The target is a ribonuclease R winged-helix domain-containing protein, and the sequence here may be just one domain of it. The binder, an antibody Fv, sits over a largely helical site that mixes charged and aromatic side chains, with nearby strands and loops completing the surface.

Target sequence: MDNLISNQILELINSSDEPLETKEIEEKIKDKIKHETVTRTKIFYRLNNLRGEGLIKGKFIGSGKGVWVWWGSKLFDKEIKQ

Starting antibody: VH: QVELVQSGAEVKKPGESLKISCKGSGYTFTSLPLGWVRQAPGKGLEWMGIIWPYRSDTRYSPSFQGQVTISADKSISTAYLQWSSLKASDTAMYYCATQGLDSPAYDYWGQGTLVTVSS VL: DIALTQPASVSGSPGQSITISCTGTSSFDLSDNVVSWYQQHPGKAPKLMIYDTSSRASGVSNRFSGSKSGNTASLTISGLQAEDEADYYCSSLGDTTASTVFGGGTKLTVL

All the structures and shifts in binding below come from computation, not experiment. Numbering runs sequentially along each chain. Antibody residues carry a VH or VL label, and unlabelled residues belong to the target. Each variant is built on and compared with the template, the best design so far.

The first change is VH S103E in CDR-H3, where serine makes a backbone hydrogen bond with the target's Y45. By the model, this variant is less likely to bind. Its placement is too uncertain to read contacts from, though the longer, charged side chain may fit poorly here.

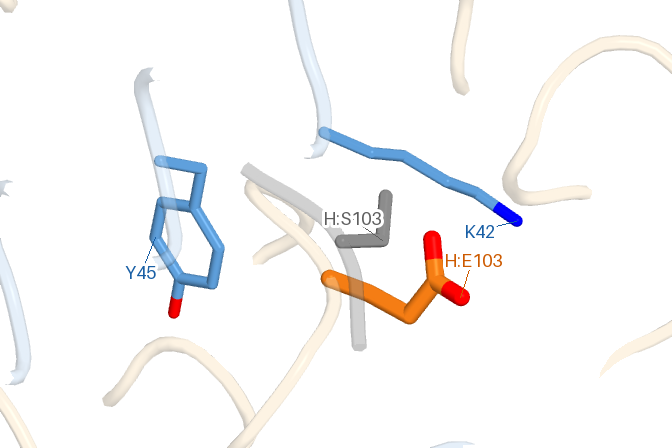
VH S103E near target K42 and Y45, with the old side chain gray, the new one orange and target residues blue. The close-ups each come from a single predicted structure, whose polar contacts are dashed; the description keeps to bonds found in a majority of the models.

Next is VH W52R + VH D102S. The CDR-H2 tryptophan lies against N48, N49, R51 and G52 and hydrogen-bonds to N49, while the CDR-H3 aspartate forms salt bridges with K42 and R46. The model finds the pair far less likely to bind. No reliable structure emerges. Losing either the broad ring or the salt bridges could be responsible.

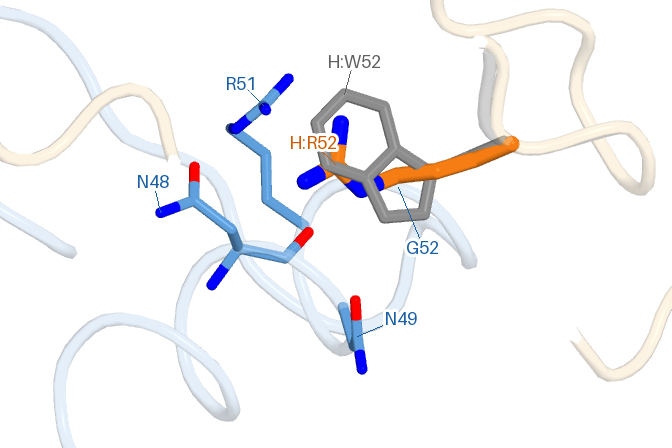
VH W52R, overlaid on the earlier design's pose, with target N48, N49, R51 and G52.

VL V34D changes a CDR-L1 valine that rests on T41 and makes a backbone hydrogen bond with it. This variant is far more likely to bind, by the model, and becomes the template. Aspartate keeps those contacts and also reaches T39 with a hydrogen bond. A carboxylate probably suits these threonines better than valine's side chain, which offers their hydroxyls no partner.

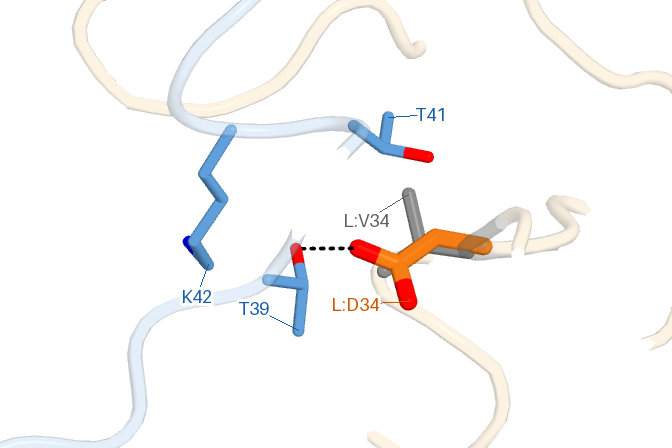
VL V34D beside target T39, T41 and K42.

In CDR-H2, VH D57N replaces an aspartate that forms a salt bridge with R51 and touches G52. The model rates it more likely to bind, so it is carried forward. Asparagine gives up the salt bridge and hydrogen-bonds to the backbone of G52, while VH R55 gains a bond to the backbone of E53. Unlike a carboxylate, an amide can donate a hydrogen bond to a backbone carbonyl, which may explain the gain.

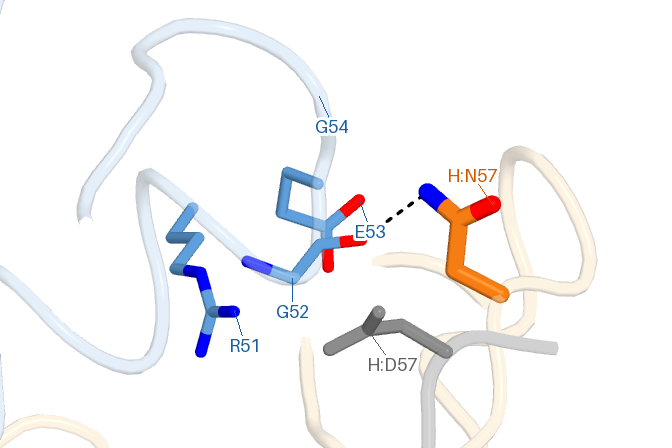
VH D57N with target R51, G52, E53 and G54.

VH P104E swaps out a CDR-H3 proline that sits against Y45. The result is less likely to bind, according to the model. Glutamate only grazes T41 and Y45, and both VH Q99 and VH G100 lose their hydrogen bonds with Y45. The rigid proline may hold the loop in shape around that tyrosine.

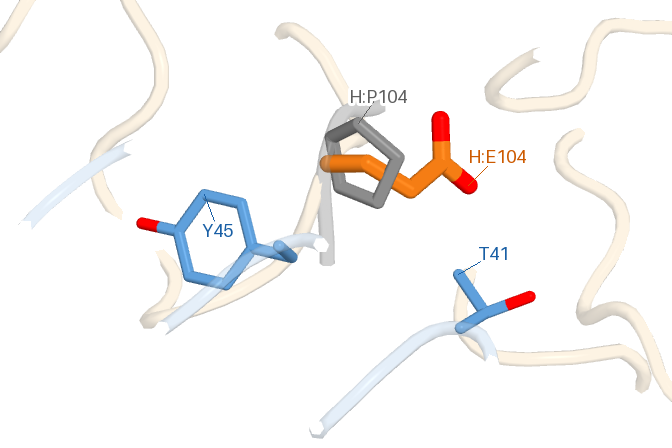
VH P104E near target T41 and Y45.

In the same loop, VH Q99F replaces a glutamine that touches Y45 and hydrogen-bonds to it. By the model, binding is far less likely. The complex cannot be placed with confidence, but a bulky ring with no polar group plausibly crowds this spot.

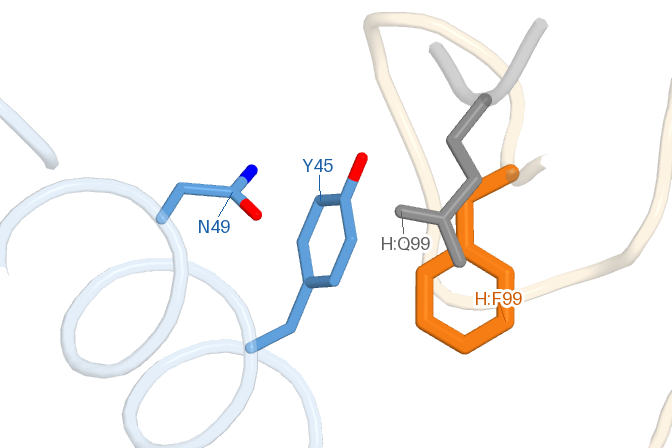
VH Q99F with target Y45 and N49.

VH W52A + VH N57Q returns to CDR-H2. In this template the tryptophan contacts N49, G52 and E53, and the asparagine bonds to the G52 backbone. The variant comes out far less likely to bind in the model, with no dependable structure. Removing the ring is a natural suspect, although glutamine's extra length could also matter, and neither change is tested alone.

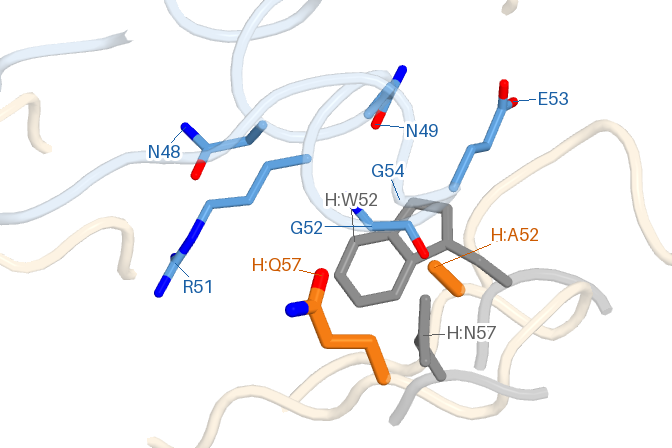
VH W52A + VH N57Q with target N48, N49 and R51 through G54.

VH S103D + VL A98P alters the serine that makes a backbone hydrogen bond with Y45 and a CDR-L3 alanine that touches W68. The model judges this combination less likely to bind. Aspartate keeps the backbone bond and adds a salt bridge with K42, and proline contacts N48 and W68, but VL L93 loses touch with F44. That loss, or strain in either loop, may outweigh the additions.

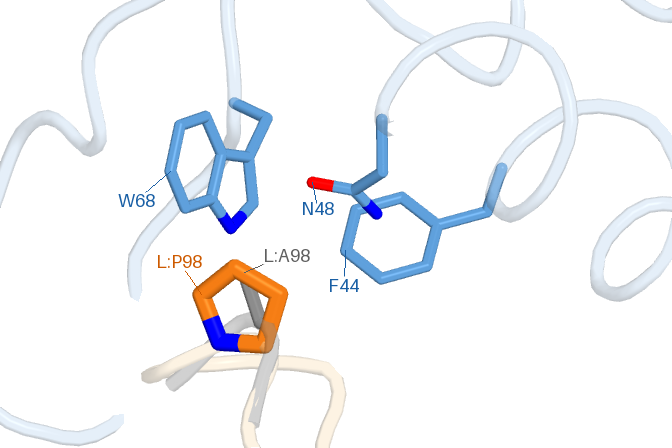
VL A98P among target F44, N48 and W68.

VL D95E lengthens a CDR-L3 aspartate that pairs with R40, leans on F44 and makes a backbone hydrogen bond with W68. By the model, it is about as likely to bind as the template, which stays. Glutamate reproduces these contacts, suggesting that either length of acid fits.

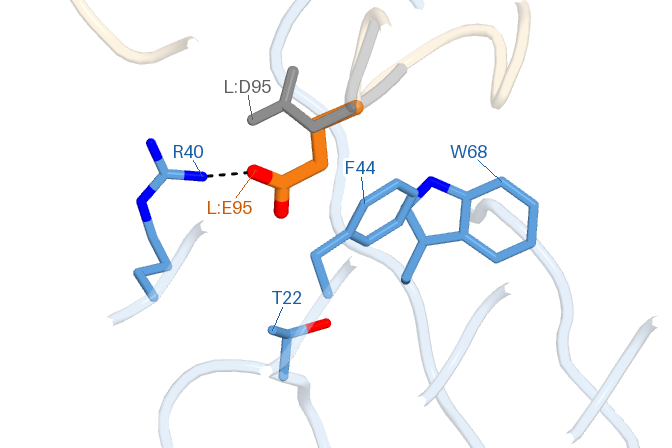
VL D95E with target T22, R40, F44 and W68.

VH Y54R + VL G94D changes residues at the fringe of the interface: the CDR-H2 tyrosine just brushes E53, as the CDR-L3 glycine does F44. This variant is more likely to bind, by the model, and both changes enter the template. Arginine lies against E53 and forms a salt bridge, while the aspartate remains at the edge of F44. The new charge pair is the likelier explanation, but the two effects are not separated.

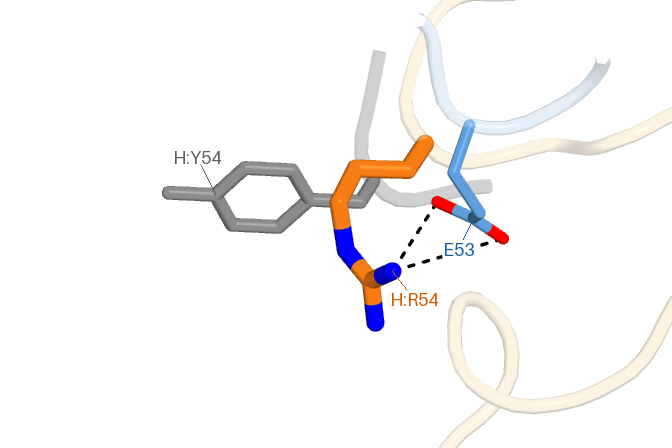
VH Y54R beside target E53.

VL D95E is now tried on the updated template, where the aspartate still engages R40, F44 and W68. The modelled likelihood of binding is essentially unchanged, and aspartate stays. Glutamate keeps the same partners and lies against R40, while VH R55 and VL T96 each give up a hydrogen bond involving backbone. Again, the extra length seems to be tolerated.

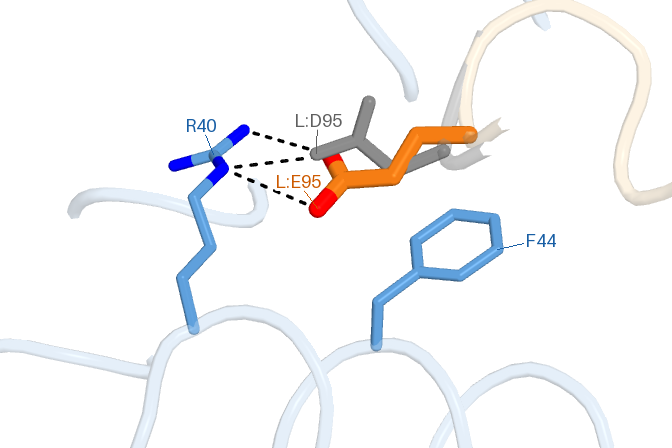
VL D95E next to target R40 and F44.

VH G100F puts a large ring on a CDR-H3 glycine whose backbone hydrogen-bonds with Y45. The model finds it about equally likely to bind, and the template is unchanged. Phenylalanine makes no consistent contact with the target, and VH Q99 no longer rests on Y45. The contacts do not explain why these losses cost so little.

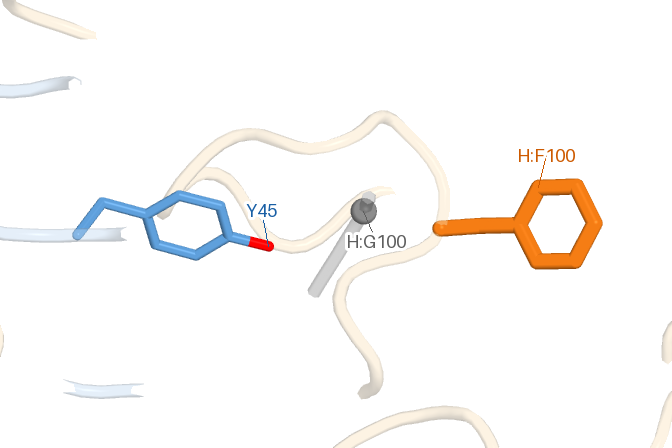
VH G100F near target Y45.

VH R59G + VL L93Y involves both chains. The CDR-H2 arginine touches W68 but sits near the similarly charged R51, and the CDR-L3 leucine lies against F44 and Y45. Binding is about as likely as before, by the model, so neither change is kept. Glycine has no lasting contact, while tyrosine retains leucine's partners, reaches T41 and hydrogen-bonds to N48. A gain and a loss may cancel, or both changes may be neutral.

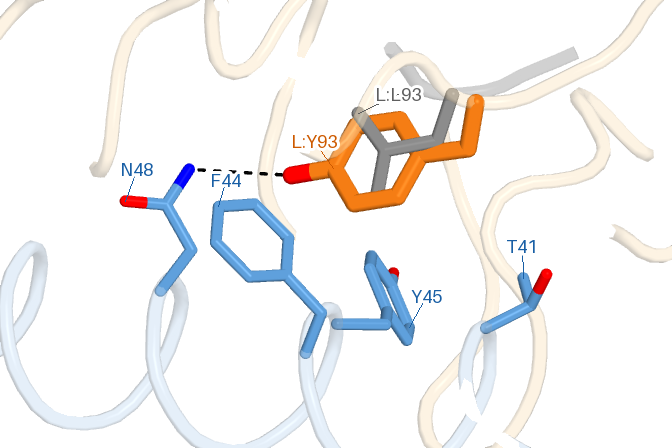
VL L93Y among target T41, F44, Y45 and N48.

VL D34H replaces the CDR-L1 aspartate that touches T39 and T41 and hydrogen-bonds with both. The model makes this variant less likely to bind. Histidine still rests on T41 but loses those bonds and its contact with T39. Valine also lacks the T39 bond, which supports the idea that a small acidic side chain suits this spot.

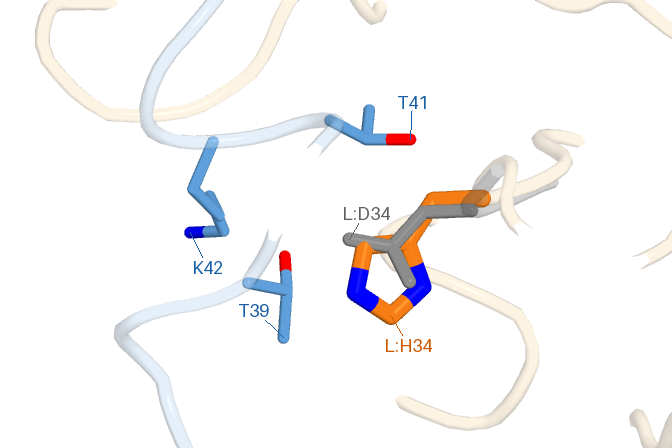
VL D34H beside target T39, T41 and K42.

VH N57L exchanges the asparagine, which touches G52 and bonds to its backbone, for a hydrophobic residue of similar size. It is less likely to bind, by the model. Leucine keeps the contact without the hydrogen bond, so filling the space is apparently not enough.

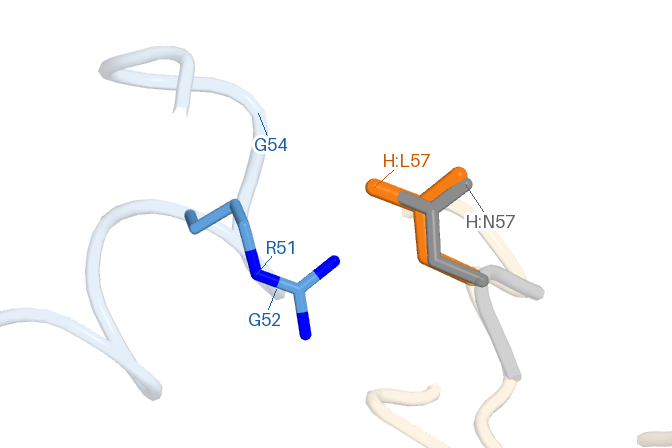
VH N57L with target R51, G52 and G54.

The best design overall carries VH Y54R + VH D57N + VL V34D + VL G94D. By the model, it is far more likely to bind than the starting antibody, with moderate confidence in the predicted interface.

Final antibody: VH: QVELVQSGAEVKKPGESLKISCKGSGYTFTSLPLGWVRQAPGKGLEWMGIIWPRRSNTRYSPSFQGQVTISADKSISTAYLQWSSLKASDTAMYYCATQGLDSPAYDYWGQGTLVTVSS VL: DIALTQPASVSGSPGQSITISCTGTSSFDLSDNDVSWYQQHPGKAPKLMIYDTSSRASGVSNRFSGSKSGNTASLTISGLQAEDEADYYCSSLDDTTASTVFGGGTKLTVL

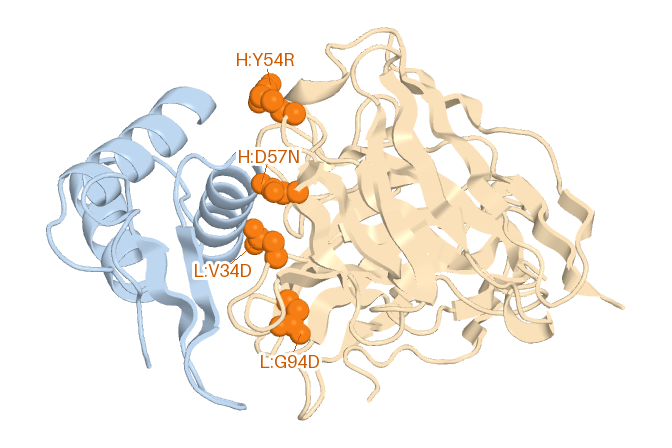
The whole final complex, with the target pale blue, the antibody pale orange and side chains that differ from the start as orange spheres.

For this target, the predictions favor a binder that covers the aromatic F44, Y45 and W68 and places well-matched polar groups around them. The clearest preferences are aspartate at VL 34, facing T39 and T41, and asparagine at VH 57, bonding to the G52 backbone. Arginine at VH 54, opposite E53, and tryptophan at VH 52, over N48, N49 and G52, also appear favored, though that evidence comes only from paired changes.

Around Y45, the model prefers glutamine at VH 99, serine at VH 103 and proline at VH 104. CDR-L3 covers F44 and W68, with either acid at VL 95 pairing with R40. The predictions argue against phenylalanine at VH 99, glutamate at VH 103 or VH 104, valine or histidine at VL 34, and aspartate or leucine at VH 57. A salt bridge alone is a poor guide here: at VH 57, the predicted advantage goes to a neutral amide that can bond to the target's backbone.